Mutating a minibinder against the exodeoxyribonuclease 7 small subunit

The target was the exodeoxyribonuclease 7 small subunit from Clostridia: MDNTYVLPDNLTYEEAIRRLEAIVSKLERGDAPLDESMEFFREGVALSNFCSRTLLEMKEEMVKLVDAGGRTEEIHEDA

The starting design was an 82-residue helical minibinder: SKSTFEIIADYSKEQKDLVKAVLDIIAPKEELEEIAKNFLDMKILVKFSPEELKALTDEEKKELEEEKEEAAKEIVEEIKEN

In silico complex, binder last:
């Protein structure tokens, strides 16, 4: 647990959000001992950074699709 | 004291109080502002879906970042004053 900053290589956004929800809930309660709260916060920071990078990558993929088809997202129709 | 945190989250003042409570428990004093920002980021990510976050316009993202920065500073100022 001490190395929770290092996230699994196969972590998905959905799993990261689930873990983050649990961490936020635990931190919001304020009931955990200080050392556990520090560990939760450190993991939360790593998950938050991962989620932010993943969202950026998703947005970049959509930009690539738009550039390839002009201004069309994969879901939108030009016509 | 006042915080812009409520504006960023578009949620209840409970979010502001919870961020302060977390900082009181876990924060080393030397990096309080960065810790506050990180916790606000966590709450934003939990509250909004990825579709909502990806749909933010550049202007909305700028406003969110500015309000997050201001909220973090105000939270830290309240802690330092106490």

The site lay along the target's helices and was largely hydrophobic, including Tyr13, Leu20, Val24, Leu27, Phe41, Val45 and Leu55, with charges at Glu21, Glu28 and Lys59. All structures and outcomes here were computed, so they reflect the predicted quality of the interface and have no experimental support. Each design was made from, and compared with, the best one so far, which I call the template.

The first design changed binder valine 46 to tyrosine. In the template, this valine on the second helix sat against target Leu20 and Glu21. With the tyrosine introduced, predicted affinity fell sharply, and the binder could not be placed reliably on the target. A large phenol ring probably did not fit the space occupied by a compact valine.

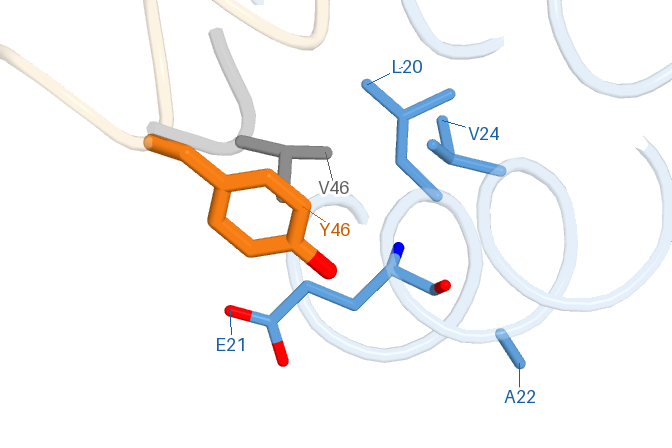
Valine 46 to tyrosine, overlaid on the template's pose, with the old side chain gray, the new one orange, and target Leu20, Glu21, Ala22 and Val24 blue. The close-ups each come from a single predicted structure, whose polar contacts are dashed; the text counts only contacts that most of the models share.

Next, binder valine 22 to tyrosine was paired with methionine 42 to valine. Val22 had touched target Leu27, while Met42 reached among Leu20, Phe41, Gly44 and Val45. The pair was expected to weaken the complex greatly, and no trustworthy pose emerged. Shortening the methionine may have left a cavity, or the tyrosine may have crowded Leu27; the two effects could not be separated.

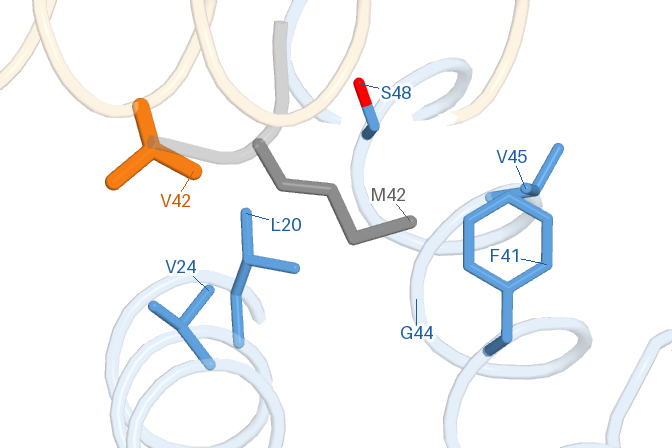
Methionine 42 to valine, overlaid on the template's pose, among target Leu20, Phe41, Gly44 and Val45.

On the binder's third helix, lysine 54 to methionine replaced a residue that rested on target Leu55. According to the structural model, this increased binding, and the design became the template. Met54 kept Leu55, added contacts with target Met58 and Lys59, and made a backbone hydrogen bond to Lys59. A flexible, uncharged chain likely suited this greasy patch better than a positive one close to a target lysine.

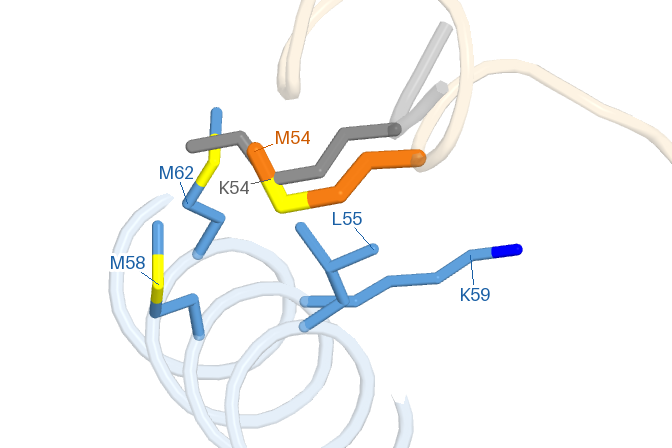
Lysine 54 to methionine, with target Leu55, Met58, Lys59 and Met62.

Aspartate 10 to threonine altered a position on the binder's first helix that had no consistent contact with the target. For predicted binding, the mutation was inconsequential, and Asp10 stayed. Threonine made no lasting contact either, which presumably explains why removing the charge mattered so little.

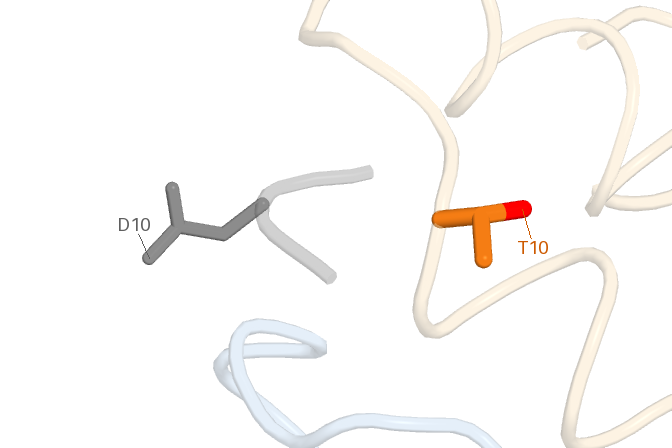
Aspartate 10 to threonine, with the template overlaid on the new pose and no target residue close enough to draw.

Another design combined binder lysine 43 to tyrosine with methionine 54 to leucine. Lys43 had formed a salt bridge with target Glu28, and Met54 had engaged Leu55, Met58 and Lys59. Predicted binding went down, so the template was kept. Tyr43 leaned on target Val24 without the salt bridge, while Leu54 added Met62 but lost the backbone hydrogen bond to Lys59. The extra packing apparently failed to repay the lost polar interactions, though either mutation could have been responsible.

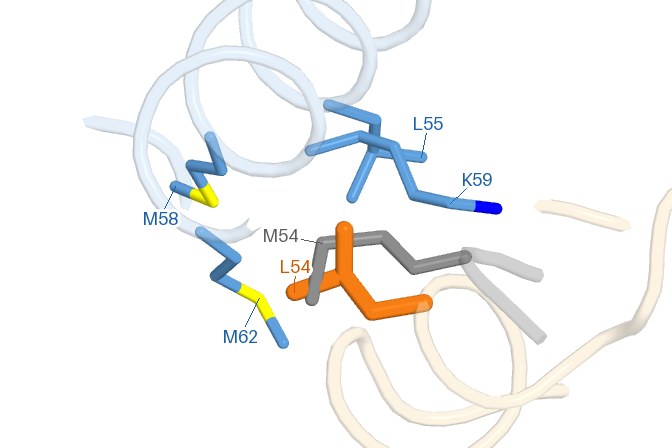
Methionine 54 to leucine, with target Leu55, Met58, Lys59 and Met62.

Isoleucine 35 to aspartate changed a residue on the binder's second helix that lay against target Phe41. This variant was predicted to bind better and became the template. Asp35 still touched Phe41, while binder Val22 gained contact with target Glu28, and binder Phe39 with Glu28 and Phe41. Aspartate is no obvious partner for an aromatic ring, so the benefit may have been indirect, with a smaller polar residue letting its neighbours settle closer.

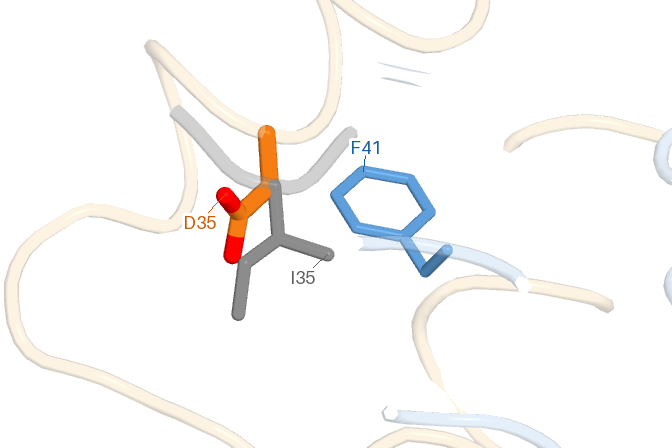
Isoleucine 35 to aspartate, beside target Phe41.

Binder leucine 18 to valine then came with alanine 71 to leucine. Leu18, on the first helix, had only grazed target Glu28, and Ala71, on the fourth, had no regular target partner. With both introduced, computed affinity rose, and both were carried forward. Val18 sat more fully against Glu28, while Leu71 remained outside the interface. A closer fit at position 18 is plausible, but Leu71 could also have helped within the binder's own fold.

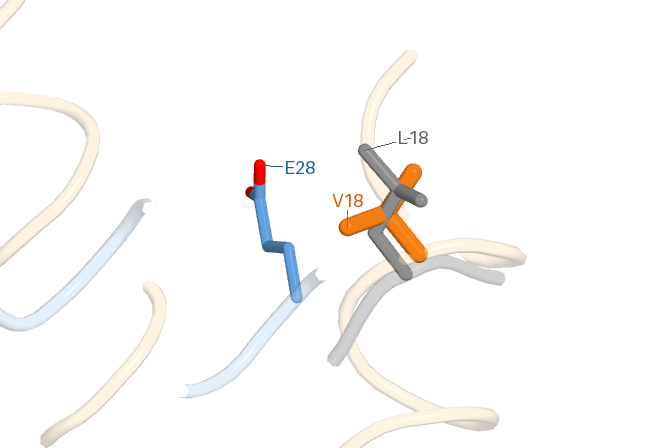
Leucine 18 to valine, beside target Glu28.

Glutamate 31 to asparagine and aspartate 35 to asparagine removed two negative charges from the binder. Glu31 lay in a loop without a stable target contact, and Asp35 touched target Phe41. The pair was expected to strengthen the complex, making this the new template. Asn35 kept Phe41 and Asn31 gained nothing, so the contacts did not explain the result. Less repulsion from an acidic target is one possibility, with neither mutation individually credited.

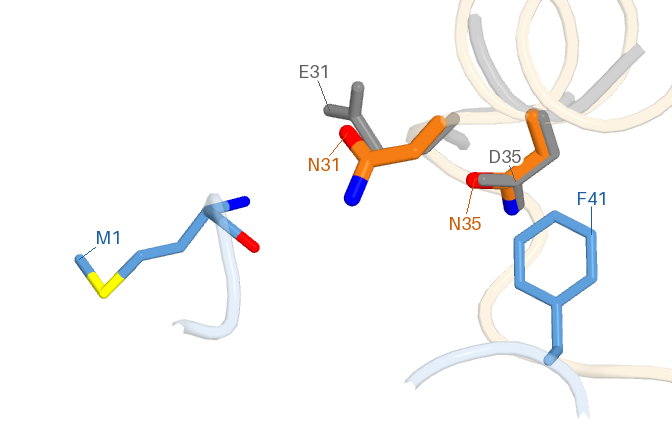
Aspartate 35 to asparagine and glutamate 31 to asparagine, with target Met1 and Phe41.

Isoleucine 25 to methionine came at the end of the binder's first helix, where isoleucine brushed target Gly30 and Leu34. In the model, binding was essentially unaffected, and the template stood. Met25 settled onto Gly30, and binder Ile26 picked up target Leu34. These contacts may have been too peripheral to add much.

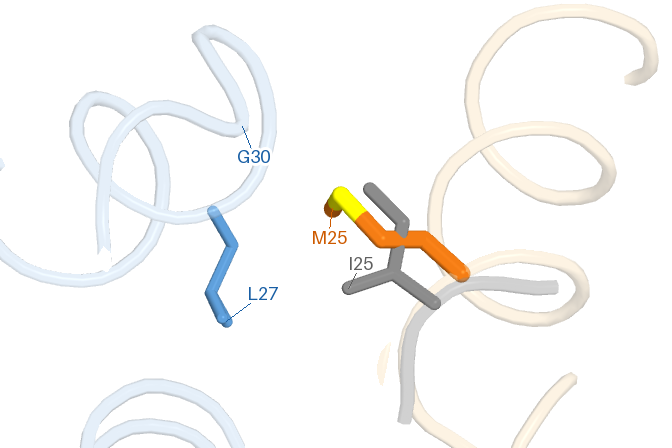
Isoleucine 25 to methionine, with target Leu27 and Gly30.

The next design joined binder phenylalanine 39 to alanine with lysine 43 to arginine. Phe39 had lain across target Val24, Leu27, Glu28 and Phe41, and Lys43 had paired with Glu28. For predicted binding, the combination was very harmful. Ala39 scarcely reached Phe41, and binder Val22 lost Glu28, although Arg43 preserved the salt bridge and added Val24. Lost ring packing is a tempting explanation, but this design could not distinguish it from an effect of the bulkier arginine or of the combination.

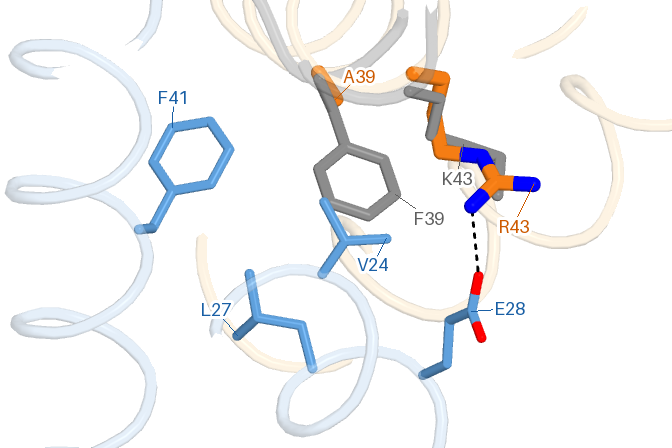
Phenylalanine 39 to alanine and lysine 43 to arginine, with target Val24, Leu27, Glu28 and Phe41.

Binder phenylalanine 39 to proline, made alone, took the same ring away from the same target patch. Modelled binding went down steeply. Pro39 made only glancing contact with target Phe41, and binder Val22 again lost Glu28. Proline lacks the backbone amide hydrogen that a helix relies on, so it probably distorted the second helix, which carried much of the interface.

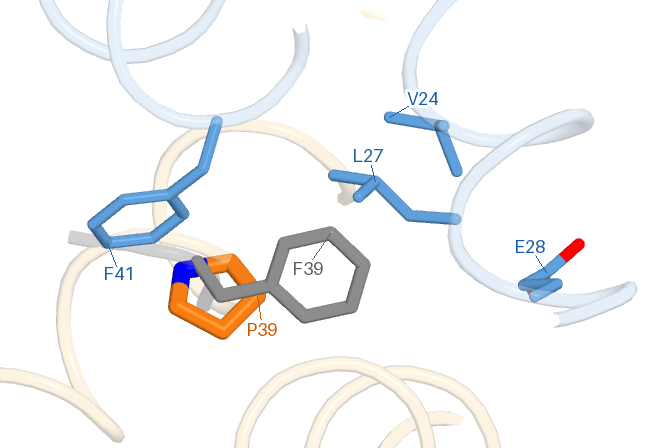
Phenylalanine 39 to proline, with target Val24, Leu27, Glu28 and Phe41.

Binder phenylalanine 39 to serine put a small polar group in place of the ring that spanned target Val24, Leu27, Glu28 and Phe41. This variant was predicted to bind about equally, and Phe39 was retained. Ser39 hardly met Phe41, but binder Lys43 gained packing against Glu28, perhaps in compensation. The ring thus appeared dispensable, and its loss alone could not account for the alanine and proline designs.

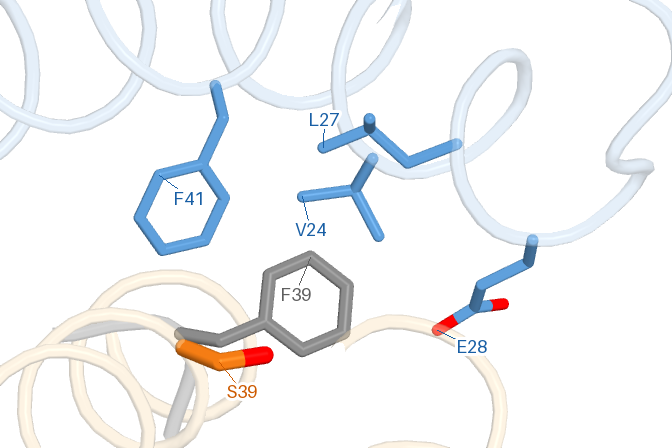
Phenylalanine 39 to serine, with target Val24, Leu27, Glu28 and Phe41.

Binder phenylalanine 39 to tryptophan enlarged the ring facing that patch. With tryptophan introduced, predicted affinity fell a long way. Trp39 kept target Val24, Leu27 and Phe41 but not Glu28, and binder Met54 regained target Leu55, a contact that had lapsed in the template. Those changes hardly explain so large a drop, though the bulky indole may have wedged the helices into a poorer fit.

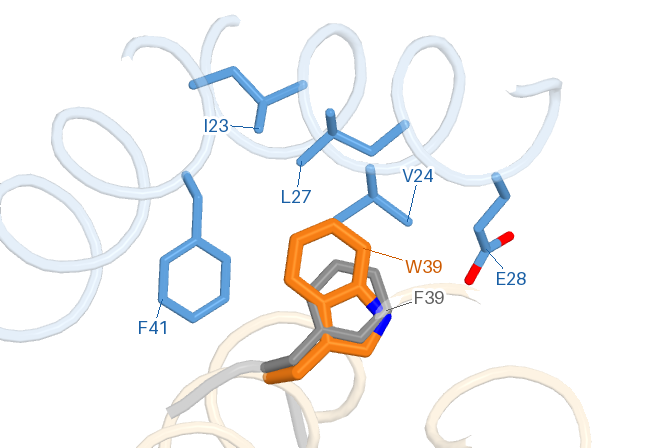
Phenylalanine 39 to tryptophan, with target Ile23, Val24, Leu27, Glu28 and Phe41.

On the binder's fourth helix, lysine 61 to phenylalanine replaced a positive charge lying near target Lys59. The mutation was expected to leave the complex about as strong as before and was not kept. Phe61 only skimmed Lys59, while binder Asp58 formed a salt bridge with it. The original repulsion was probably mild, as it often is between flexible, water-exposed lysines.

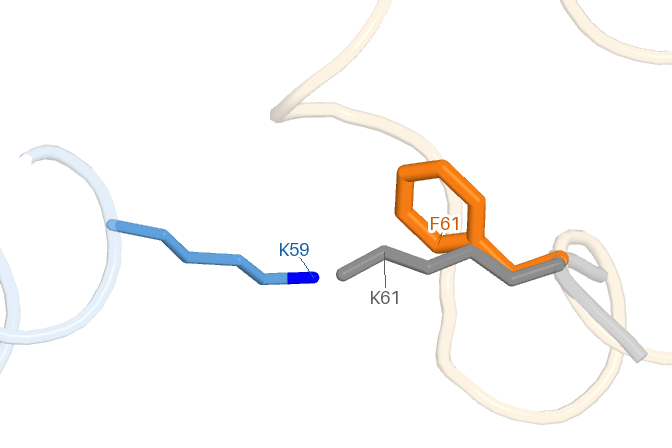
Lysine 61 to phenylalanine, beside target Lys59.

Binder valine 18 to arginine was then combined with methionine 42 to glycine. Val18 had rested on target Glu28, and Met42 among Leu20, Phe41, Gly44 and Val45. According to the structural model, binding decreased greatly. The binder took a different pose, with Arg18 just reaching target Glu21 and Gly42 faintly touching Tyr13 and Leu55. Glycine both removes a hydrophobic anchor and loosens a helix, which could explain the shift, but the arginine may have contributed.

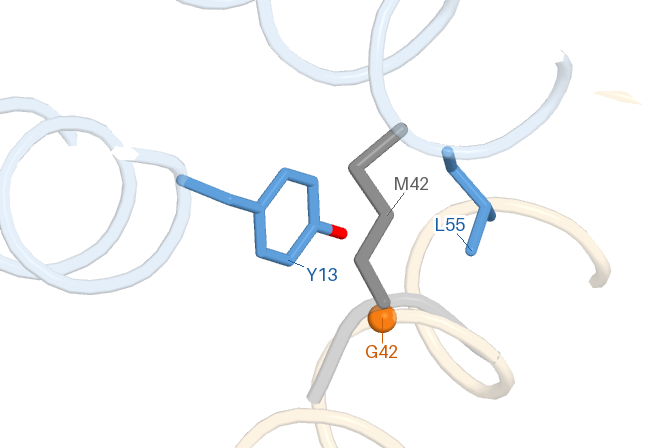
Methionine 42 to glycine, with the template overlaid on the new pose and target Tyr13 and Leu55 drawn.

Binder lysine 43 to tyrosine appeared again, this time with methionine 54 to alanine. In the template, Lys43 bridged to target Glu28, while Met54 touched Met58, Lys59 and Met62 and held its backbone hydrogen bond to Lys59. For computed binding, the pair was severely harmful, leaving no dependable pose. The drop was larger than with tyrosine and leucine, which would fit a need for hydrophobic bulk at position 54, although the templates differed.

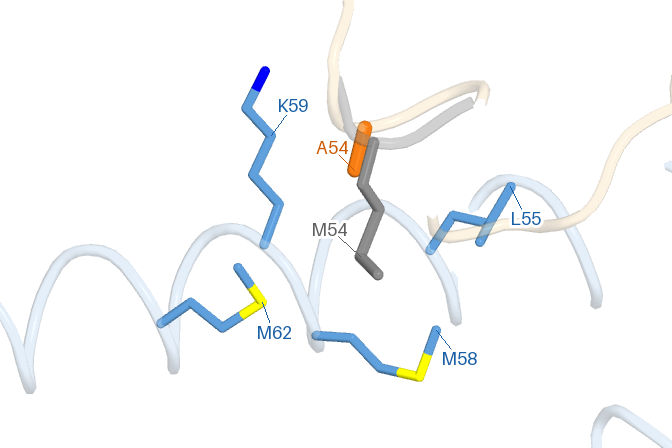
Methionine 54 to alanine, overlaid on the template's pose, with target Leu55, Met58, Lys59 and Met62.

Aspartate 41 to arginine reversed a charge on the binder's second helix, where aspartate had lightly touched target Ser48. Predicted binding stayed put, as did the template. Arg41 lay against target Ser48 and Asn49 and hydrogen-bonded to both. Such surface bonds compete with water, which may be why they brought no net gain.

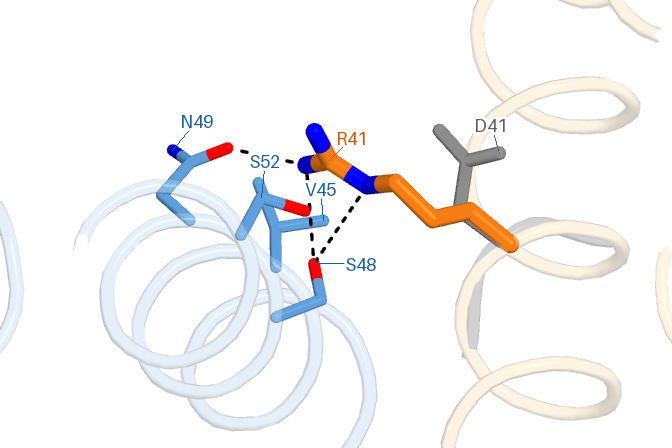
Aspartate 41 to arginine, with target Val45, Ser48, Asn49 and Ser52.

Glutamate 51 to lysine reversed a charge on the binder's third helix, at a position with no persistent target contact. The variant was predicted to bind about as well and was not carried forward. Lys51 found no partner either, suggesting that making the binder less negative was not enough in itself.

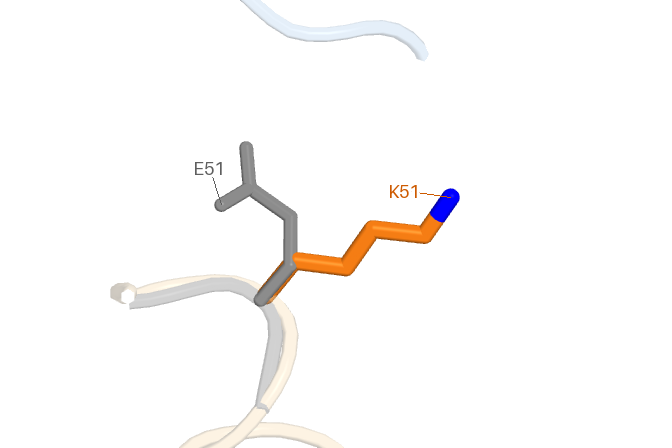
Glutamate 51 to lysine, with no target residue close enough to draw.

Binder lysine 61 to tyrosine revisited the charge near target Lys59. With tyrosine introduced, predicted affinity held steady, and the template was unchanged. Tyr61 made no stable contact; binder Asp58 gained a salt bridge to Lys59, while Met54 lost its backbone hydrogen bond to that residue. As with phenylalanine, rearranging these polar contacts seemed to matter little.

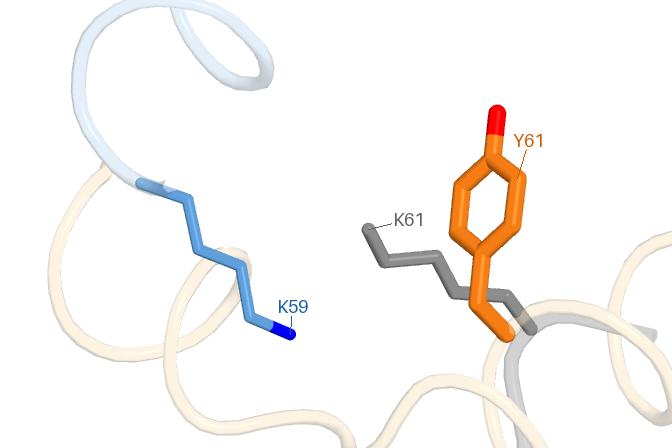
Lysine 61 to tyrosine, beside target Lys59.

The best design overall carried leucine 18 to valine, glutamate 31 to asparagine, isoleucine 35 to asparagine, lysine 54 to methionine and alanine 71 to leucine. It was predicted to bind far better than the start, with a confidently modelled interface. Its sequence was: SKSTFEIIADYSKEQKDVVKAVLDIIAPKENLEENAKNFLDMKILVKFSPEELMALTDEEKKELEEEKEELAKEIVEEIKEN

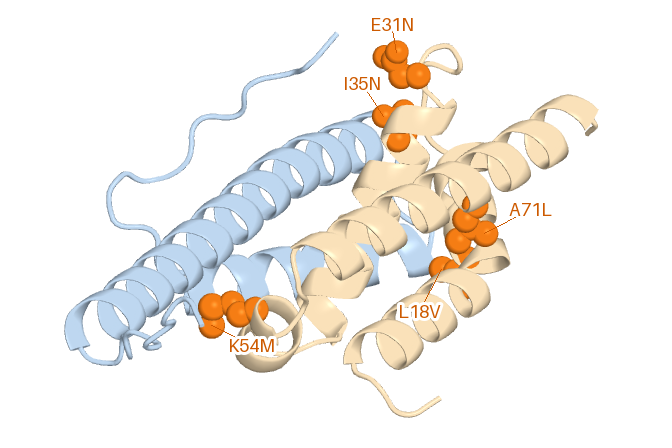
The whole final complex, with the target pale blue, the binder pale orange and side chains that differ from the start as orange spheres.

The predictions favored a binder whose second helix laid nonpolar side chains along the target: a long Met42 among target Leu20, Phe41, Gly44 and Val45, a compact Val46 against Leu20 and Glu21, and Leu45, which was never varied, against Leu20, Ser48 and Cys51. On one side, binder Lys43 paired with target Glu28, with Val18 and Val22 packed nearby. On the other, methionine was preferred to lysine at binder position 54, facing target Met58, Lys59 and Met62. Beside target Phe41, binder position 35 did best with a small polar residue, while position 39 accepted phenylalanine or serine.

The predictions disfavored tyrosine at binder position 46 and proline or tryptophan at 39. They also went against every design that shortened Met42 or replaced Lys43, although those mutations always came with another. Extra contacts from binder positions 25 and 41, and charge changes at 10, 51 and 61, brought no predicted benefit.